# A minibinder on the helical face of GrpE

The binder covers a helical surface of GrpE, the nucleotide exchange factor of the chaperone DnaK. Aliphatic and aromatic side chains make up much of this surface, with charged and polar ones among them.

Target sequence: MADEQTLDTQNLDANQAPEASGDDLAARVQVLEEQLAGAQDQALRVAADLQNVRRRAEQDVEKAHKFALEKFAGDLLPVIDSLERGLELSNPDDESIRPMREGIELTLKMFHDTLKRYQLEAIDPHGEPFNAEQHQAMAMQESADVEPNSVLKVFQKGYQLNGRLLRPAMVVVSKAPAPVSPSIDEKA

Starting binder, 88 residues: SKNYEKELIPVPKDFLGQVRFFILKRKKKNPGISFKEMTRFTINFLFSPVPIWYDIFMEELGEVESEKELDEGFEKVLPRLIDHYLYN

Folding the sequences together gives this model.
Amino acid sequence: MADEQTLDTQNLDANQAPEASGDDLAARVQVLEEQLAGAQDQALRVAADLQNVRRRAEQDVEKAHKFALEKFAGDLLPVIDSLERGLELSNPDDESIRPMREGIELTLKMFHDTLKRYQLEAIDPHGEPFNAEQHQAMAMQESADVEPNSVLKVFQKGYQLNGRLLRPAMVVVSKAPAPVSPSIDEKA
Amino acid sequence: SKNYEKELIPVPKDFLGQVRFFILKRKKKNPGISFKEMTRFTINFLFSPVPIWYDIFMEELGEVESEKELDEGFEKVLPRLIDHYLYN
């Protein structure tokens, strides 16, 4: 803290003319009073500048920490994806790997629970309407069984941190079956 | 609401705790695989998609031979991860 720094008070010392008269002393007092007022004004300006610099530094640190946390979370997503892919590629009916699968499942649950406490939440919109703000369609697939523009499959979960999208969910979206023309196929 | 100093350290630290737990659980289930090899297998499995994490974890943990050495290595991983994301 440098708020206590004032202008050098020795500039307020009498740099006296020799043998001051009453009029000379009054003039020196006035000069010194003006110098004191100027030094006090400068001290107030420096104090205000210090507070502004401190406030700005605190904001910059907060922004840097928020950005660092977002980058860390973004790099964590491929790690979670690898665990999920490991489960998807393994045979759940193979008893020889059941303990490995259970370990991965437990670890995924622990990761998700931990990250949810810190506001990192998955976007896993299977069966929901397509939402371009949170989903990215990788393909469209005809389906007569669901509403058009619905999420049929989630290839990769999306994630958000504190309500801010880190990545969209990668999805397959339904579309209406093509109308059957009389010269091609009959529509079911 | 937000407390980024409190979030920046606890989140990576909690994550590292989960990785440590995962390594130890896999080692326990596979007593015939050395601590060093199990640790290296786990780092490759988890972090091959994220080269900077792979490098940091392998450098600090790739030669551990015990749980004590693993814990010592994790104490070194945490500040390296934080420094990376703060541009140091």
């Amino acid at each position: 803290m440098a708020d206590e720094q004032t202008l050098d008070t020795q500039n307020l010392d009498a740099n006296q003319a020799p043998e001051a008269s009453g009029d000379d002393l009054a003039a020196r007092v006035q000069v010194l009073e003006e110098q004191l007022a100027g030094a006090q004004d400068q001290a107030l300006r420096v104090a205000a500048d210090l507070q502004n610099v401190r406030r700005r530094a605190e904001q910059d640190v907060e922004k840097a920490h928020k950005f660092a946390l977002e980058k860390f979370a973004g790099d964590l997503l491929p790690v979670i994806d690898s665990l999920e892919r490991g489960l998807e590629l393994s045979n759940p009916d193979d008893e020889s790997i059941r303990p490995m699968r259970e370990g991965i499942e437990l670890t995924l649950k622990m990761f998700h629970d931990t990250l949810k406490r810190y506001q990192l939440e998955a976007i896993d919109p299977h069966g929901e309407p397509f939402n371009a703000e949170q989903h990215q369609a990788m393909a469209m697939q005809e389906s007569a069984d669901v509403e058009p523009n619905s999420v049929l499959k989630v290839f990769q979960k999306g994630y958000q941190l504190n309500g801010r999208l880190l990545r969209p969910a990668m999805v397959v979206v339904s579309k209406a079956p093509a109308p059957v023309s009389p010269s091609i196929d009959e529509k079911a | 609401s937000k407390n980024y100093e409190k979030e920046l350290i606890p989140v990576p630290k909690d994550f590292l705790g989960q990785v440590r737990f995962f390594i130890l659980k896999r080692k326990k289930k596979n007593p015939g695989i050395s601590f060093k090899e199990m640790t290296r297998f786990t780092i490759n499995f988890l972090f091959s998609p994220v080269p900077i994490w792979y490098d940091i974890f392998m450098e600090e943990l790739g030669e551990v031979e015990s749980e004590k050495e693993l814990d010592e290595g994790f104490e070194k991983v945490l500040p390296r991860l934080i420094d990376h994301y703060l541009y140091n």

Every structure and outcome here reflects a computational prediction of the interface, and none is a laboratory measurement. All replacements are in the binder. Each variant is built from, and compared with, the best design so far, called the reference, which at first is the starting binder.

## The middle of the interface and its borders

Q: Is the binder with Phe15 to Asn predicted to be weaker or stronger?

A: Much weaker, by prediction. Phe15, in binder helix 1, rests against target Phe72, Leu76 and Phe111. With Asn there, the binder cannot be placed reliably on the target. A small polar amide probably leaves this hydrophobic patch unfilled and finds no hydrogen-bond partner in it. Phe15 stays.

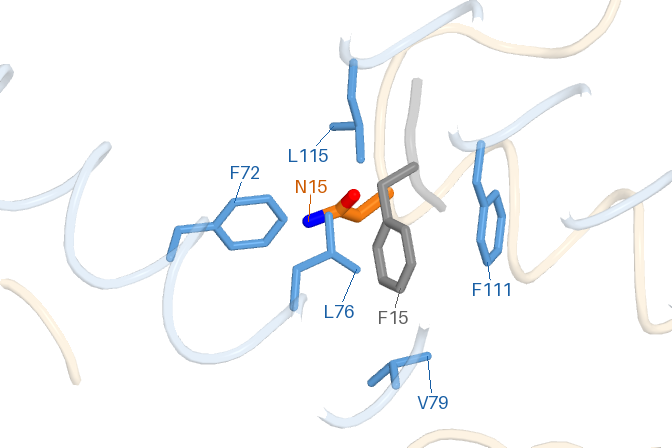
Phe15 to Asn overlaid on the reference pose, with the old side chain gray, the new one orange, and target Phe72, Leu76, Val79, Phe111 and Leu115 blue. Only one of the repeated predictions is pictured each time, with dashes for its possible hydrogen bonds; the text counts only contacts that most of the models share.

Q: What affinity change is expected from Phe22 to His, Phe45 to His and Val50 to Ile together?

A: A large predicted decrease. In the reference, Phe22 in helix 1 meets target Thr107, Phe45 in helix 2 meets target Leu83 and Ile104, and the loop residue Val50 meets target Asp75 and Pro78. The variant has no dependable bound structure and is dropped. The more polar histidine rings may suit these partners poorly, but no single replacement can be blamed.

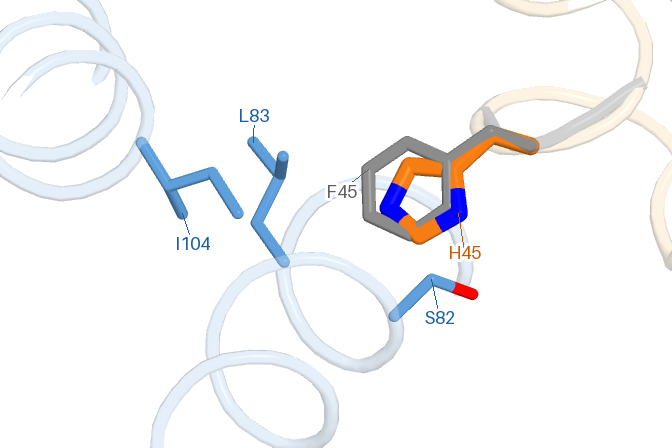
Phe45 to His on the reference pose, beside target Ser82, Leu83 and Ile104.

Q: Could you say whether Tyr85 to Phe is favourable for predicted binding?

A: No, it is strongly unfavourable. Tyr85, in binder helix 4, lies against target Ala68, Lys71, Phe72 and Asp75, and hydrogen-bonds to that aspartate. Phe keeps the ring and loses only the hydroxyl, yet the modelled complex becomes uncertain. This suggests that the hydrogen bond matters, and Tyr85 is retained.

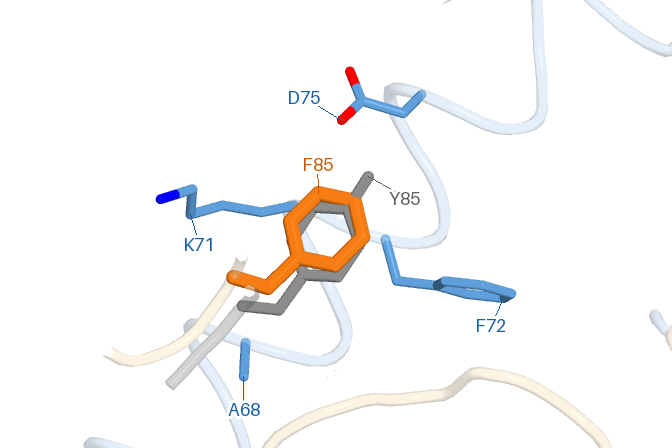
Tyr85 to Phe on the reference pose, with target Ala68, Lys71, Phe72 and Asp75.

Q: Following Glu7 to Tyr, Trp53 to Ile and Tyr85 to Leu, how does the binder compare with the reference?

A: It is predicted to bind far worse. Glu7 in helix 1 only grazes target Leu69, whereas Trp53 in helix 3 covers target Phe72, Asp75, Leu76 and Val79. The variant's position on the target is unresolved. Losing two rings around target Phe72, along with the hydrogen bond from binder Tyr85, is a plausible cause, though the effects cannot be separated. The reference stands.

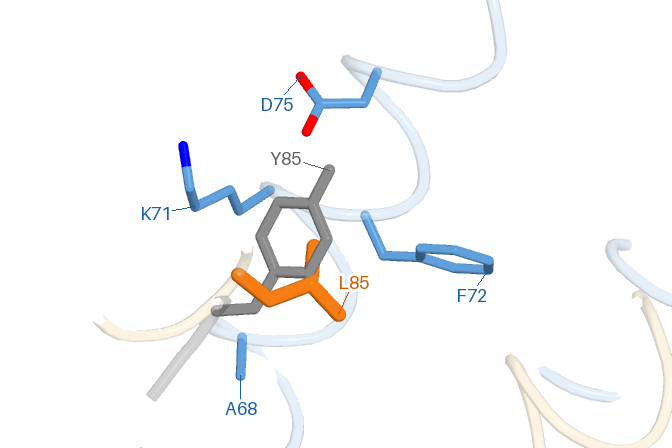
Tyr85 to Leu beside target Ala68, Lys71, Phe72 and Asp75.

Q: How would you characterise the combined effect of Leu8 to Val, Phe22 to Arg and Phe47 to Trp?

A: Unfavourable: predicted binding suffers greatly. Leu8 in helix 1 touches target His65 and Ala68, Phe22 touches target Thr107, and Phe47 in helix 2 touches target Val79. The variant shortens the first side chain, charges the second and enlarges the third, and no trustworthy arrangement results. Any of these could disturb the fit, and none is kept.

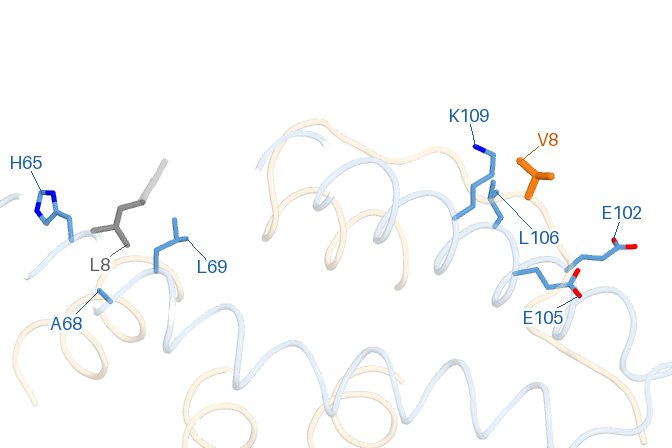
Leu8 to Val on the reference pose, with target residues including His65, Ala68 and Leu69.

## The surface under binder helix 2

Q: Does Leu46 to Glu make the modelled binding weaker or stronger?

A: Far weaker. Binder Leu46 sits on target Val79 and Leu83, hydrocarbon against hydrocarbon. With Glu, no clear binding mode emerges. Burying a carboxylate strips away its water, and these two partners offer nothing in return, which probably explains the loss. Leu46 stays.

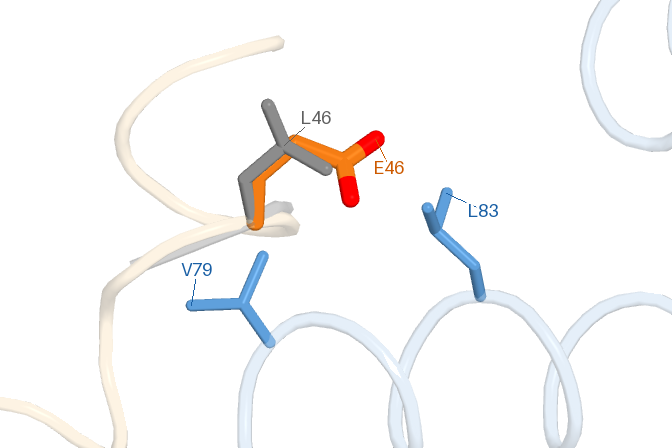
Leu46 to Glu on the reference pose, facing target Val79 and Leu83.

Q: What is the expected affinity change for Phe45 to Trp?

A: A large decrease is expected. Binder Phe45 fits against target Leu83 and Ile104, while the Trp variant cannot be positioned with confidence. Trp is also aromatic and largely hydrophobic, so the likely difficulty is the size or shape of its double ring. Phe45 is retained.

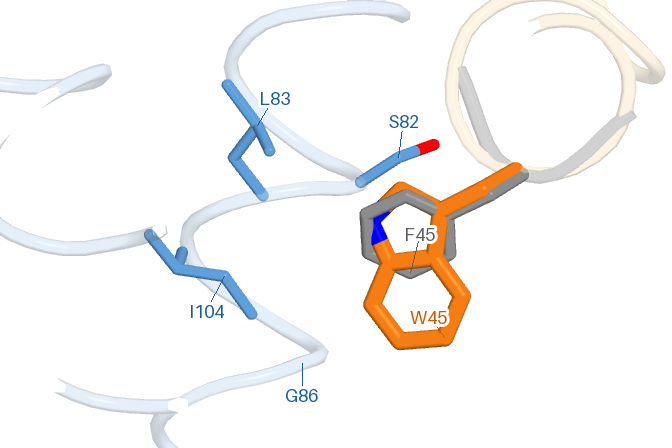
Phe45 to Trp on the reference pose, among target Ser82, Leu83, Gly86 and Ile104.

## Around the binder's first and last helices

Q: Is Tyr85 to Arg a favourable change?

A: No, it is predicted to be very unfavourable. Arg could in principle pair with target Asp75, the hydrogen-bond partner of binder Tyr85, but no reliable complex appears. A flexible cation may be a poor substitute for a ring against target Phe72, especially with target Lys71 nearby. The reference is unchanged.

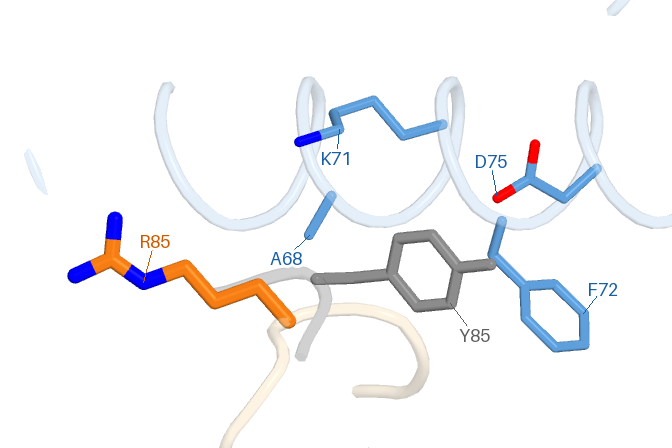
Tyr85 to Arg on the reference pose, with target Ala68, Lys71, Phe72 and Asp75.

Q: After Glu5 to Asn, Leu8 to Phe and Val11 to Glu, how does the binder compare with the reference?

A: Its computed binding is far worse. All three sit in helix 1: Glu5 has no consistent partner, Leu8 meets target His65 and Ala68, and Val11 nestles among target Leu69, Phe72 and Tyr118. The variant finds no convincing placement and is set aside. A charge in the nonpolar surroundings of position 11 is one suspect, and extra bulk at position 8 is another.

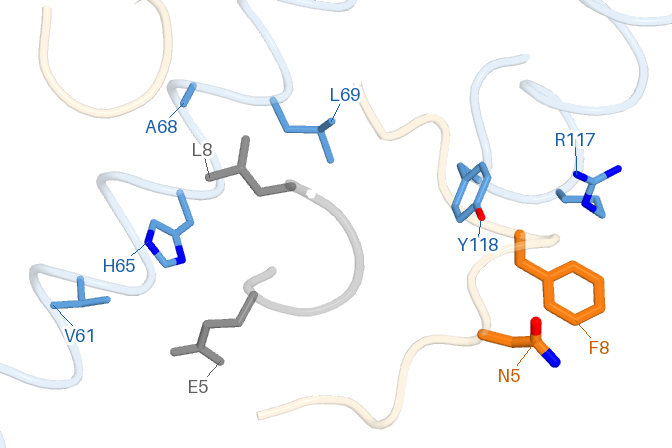
Leu8 to Phe and Glu5 to Asn on the reference pose, with target residues including His65, Ala68 and Leu69.

Q: How would you describe the effect of Tyr85 to Glu?

A: Unfavourable: predicted binding falls sharply. The replacement removes the ring lying on target Phe72 and would put a negative charge near target Asp75, so repulsion may add to lost packing. The new contacts are too uncertain to read. Tyr85 stays, and the Phe, Arg and Glu variants together suggest that this site favors a ring bearing a hydroxyl.

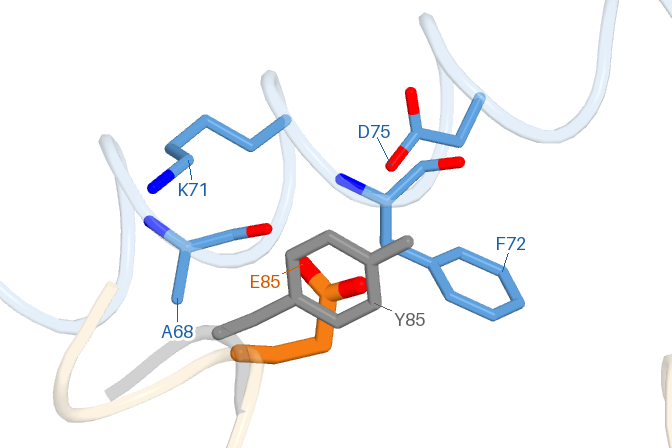
Tyr85 to Glu on the reference pose, with target Ala68, Lys71, Phe72 and Asp75.

Q: Would Tyr87 to Asn be favourable for binding?

A: No, the prediction is strongly unfavourable. Tyr87 in binder helix 4 makes no lasting contact with the target, yet the Asn variant lacks a well-defined complex. The contacts do not explain this, although the ring might support the binder's own fold. Tyr87 is kept.

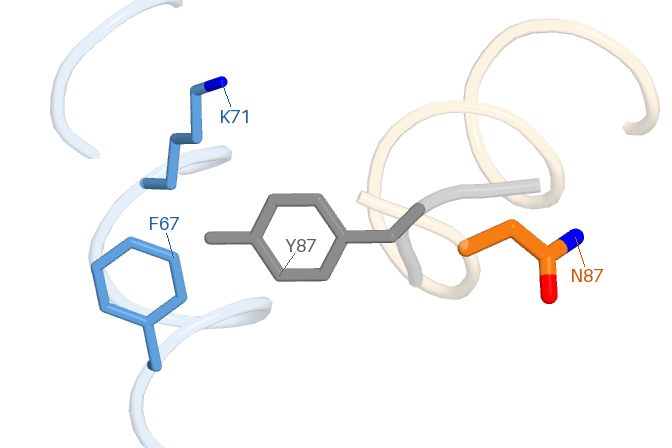
Tyr87 to Asn, shown with target Phe67 and Lys71.

## Along binder helix 1 and its neighbours

Q: Weaker or stronger: the binder with Val11 to Leu?

A: Stronger, as modelled. Binder Leu11 touches the same target residues as Val did: Leu69, Phe72 and Tyr118. The partners alone therefore do not explain the gain. Leu may fill the space more snugly with its extra carbon, and it generally suits a helix better than Val. This variant becomes the reference.

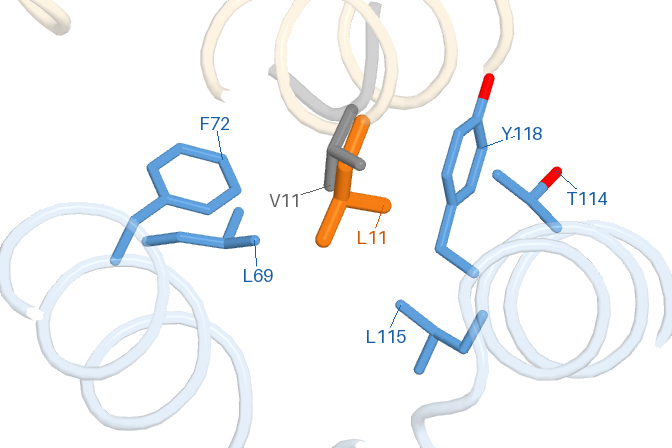
Val11 to Leu among target Leu69, Phe72, Thr114, Leu115 and Tyr118.

Q: What affinity change is expected from Leu11 to Glu, Phe22 to Asp and Leu46 to Ile?

A: A large computed decrease. Acids replace Leu11, which faces target Leu69, Phe72 and Tyr118, and Phe22, which faces target Thr107. Ile46 alters the branching next to target Val79 and Leu83. No credible docking remains. Buried charge is a likely contributor, but the individual effects are unknown. The reference keeps Leu11, Phe22 and Leu46.

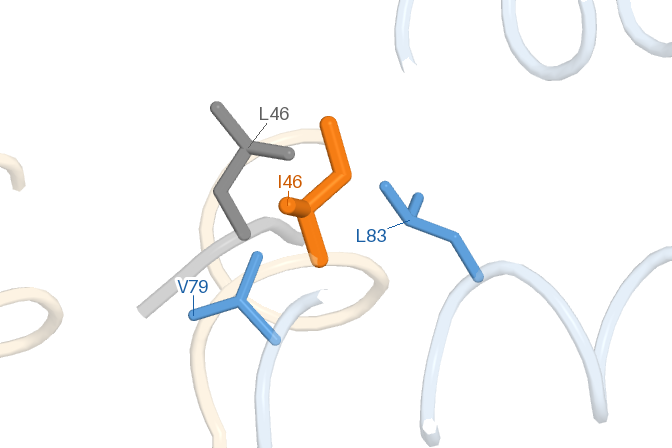
Leu46 to Ile beside target Val79 and Leu83.

Q: Is Gln18 to Ile a favourable change?

A: Yes, it is predicted to be favourable. Gln18 in binder helix 1 lies on target Met110 and Phe111. Ile keeps both contacts and adds target Thr114. A hydrocarbon side chain probably matches this mostly nonpolar patch better than an amide does. Ile18 joins Leu11 in the reference.

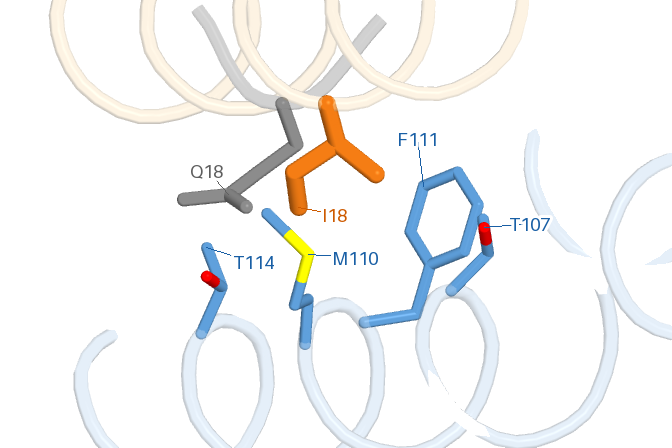
Gln18 to Ile with target Thr107, Met110, Phe111 and Thr114.

Q: Following Phe21 to Thr, how does the binder compare with the reference?

A: It is predicted to bind comparably. In the current reference, Phe21 in helix 1 reaches target Leu106 and Met110. The smaller Thr keeps only Met110, while binder Lys25 takes up contact with Leu106, which may compensate. With no clear advantage to Thr, Phe21 stays.

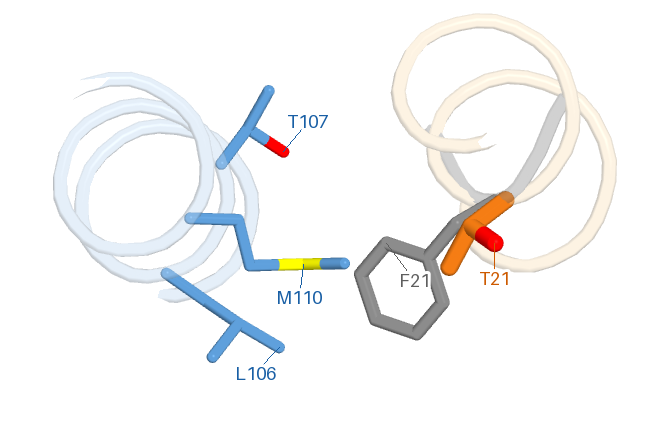
Phe21 to Thr beside target Leu106, Thr107 and Met110.

Q: How would you characterise the joint effect of Pro10 to Asp, Pro12 to Met and Trp53 to Phe?

A: Favourable: predicted binding improves. Each new residue inherits its predecessor's partners. In helix 1, Asp10 touches target Tyr118 and keeps a backbone hydrogen bond to it, and Met12 rests on target Phe72. In helix 3, Phe53 covers target Phe72, Asp75, Leu76 and Val79.

Elsewhere, binder Tyr4, Leu8 and Leu11 gain contacts with target Glu62, Phe72 and Leu76 respectively. Binder Ile18 loses target Thr114, and binder Tyr85 loses target Ala68. Proline lacks the backbone NH used in helical hydrogen bonds, so removing two may help helix 1 settle, but the smaller ring at position 53 could also contribute. Credit belongs to the set, and all three are carried forward.

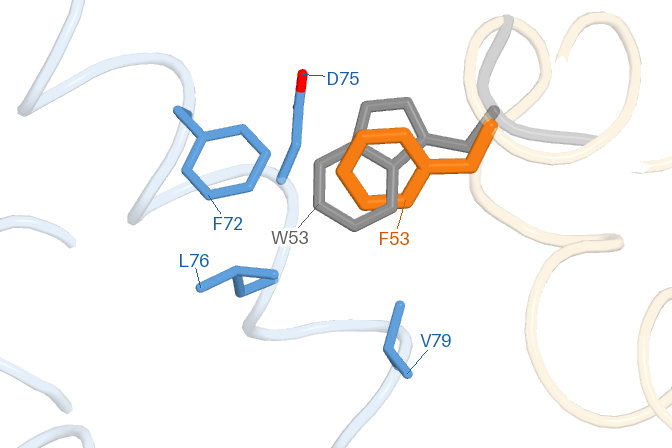
Trp53 to Phe against target Phe72, Asp75, Leu76 and Val79.

## The interface as a whole

The best design combines Pro10 to Asp, Val11 to Leu, Pro12 to Met, Gln18 to Ile and Trp53 to Phe. It ranks far above the start in predicted binding, and its interface is modelled with confidence.

Final sequence: SKNYEKELIDLMKDFLGIVRFFILKRKKKNPGISFKEMTRFTINFLFSPVPIFYDIFMEELGEVESEKELDEGFEKVLPRLIDHYLYN

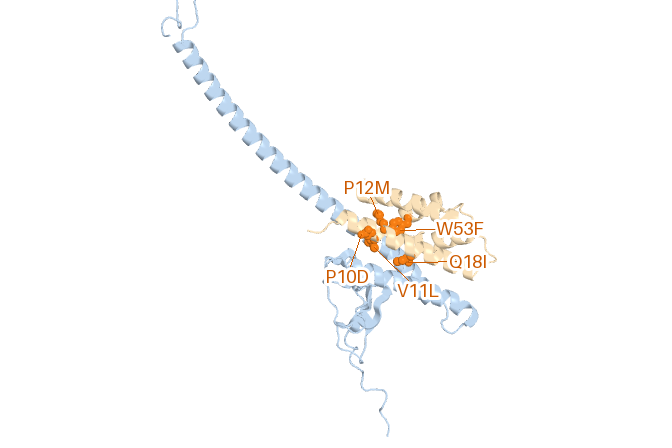
The whole final complex, with the target pale blue, the binder pale orange, and side chains that differ from the start as orange spheres.

The predictions favor a continuous hydrophobic face. Binder Leu11, Phe15 and Phe53 gather around target Phe72 and Leu76, and binder Ile18 extends the cover to target Met110 and Phe111. Binder Phe45 and Leu46 both rest on target Leu83, with a single ring preferred at 45 and a nonpolar chain at 46. Binder Phe22 adjoins them, though it is never varied alone, and position 21 tolerates the smaller Thr.

Among polar contacts, the predictions favor Tyr at binder position 85, with its ring on target Phe72 and a hydrogen bond to target Asp75. Binder Asp14 keeps a salt bridge to target Arg117 and a hydrogen bond to target Tyr118, but its importance is untested. Binder Asp10, Met12 and Phe53 are supported as a group.

The predictions argue against a small polar residue at binder position 15, an acid at 46, Trp at 45 and loss of the tyrosine at 85. Charges at 11 and 22 also look risky, although they appear only alongside other replacements. Binder Tyr87 is best preserved too, since a residue can matter to predicted binding without steadily touching the target.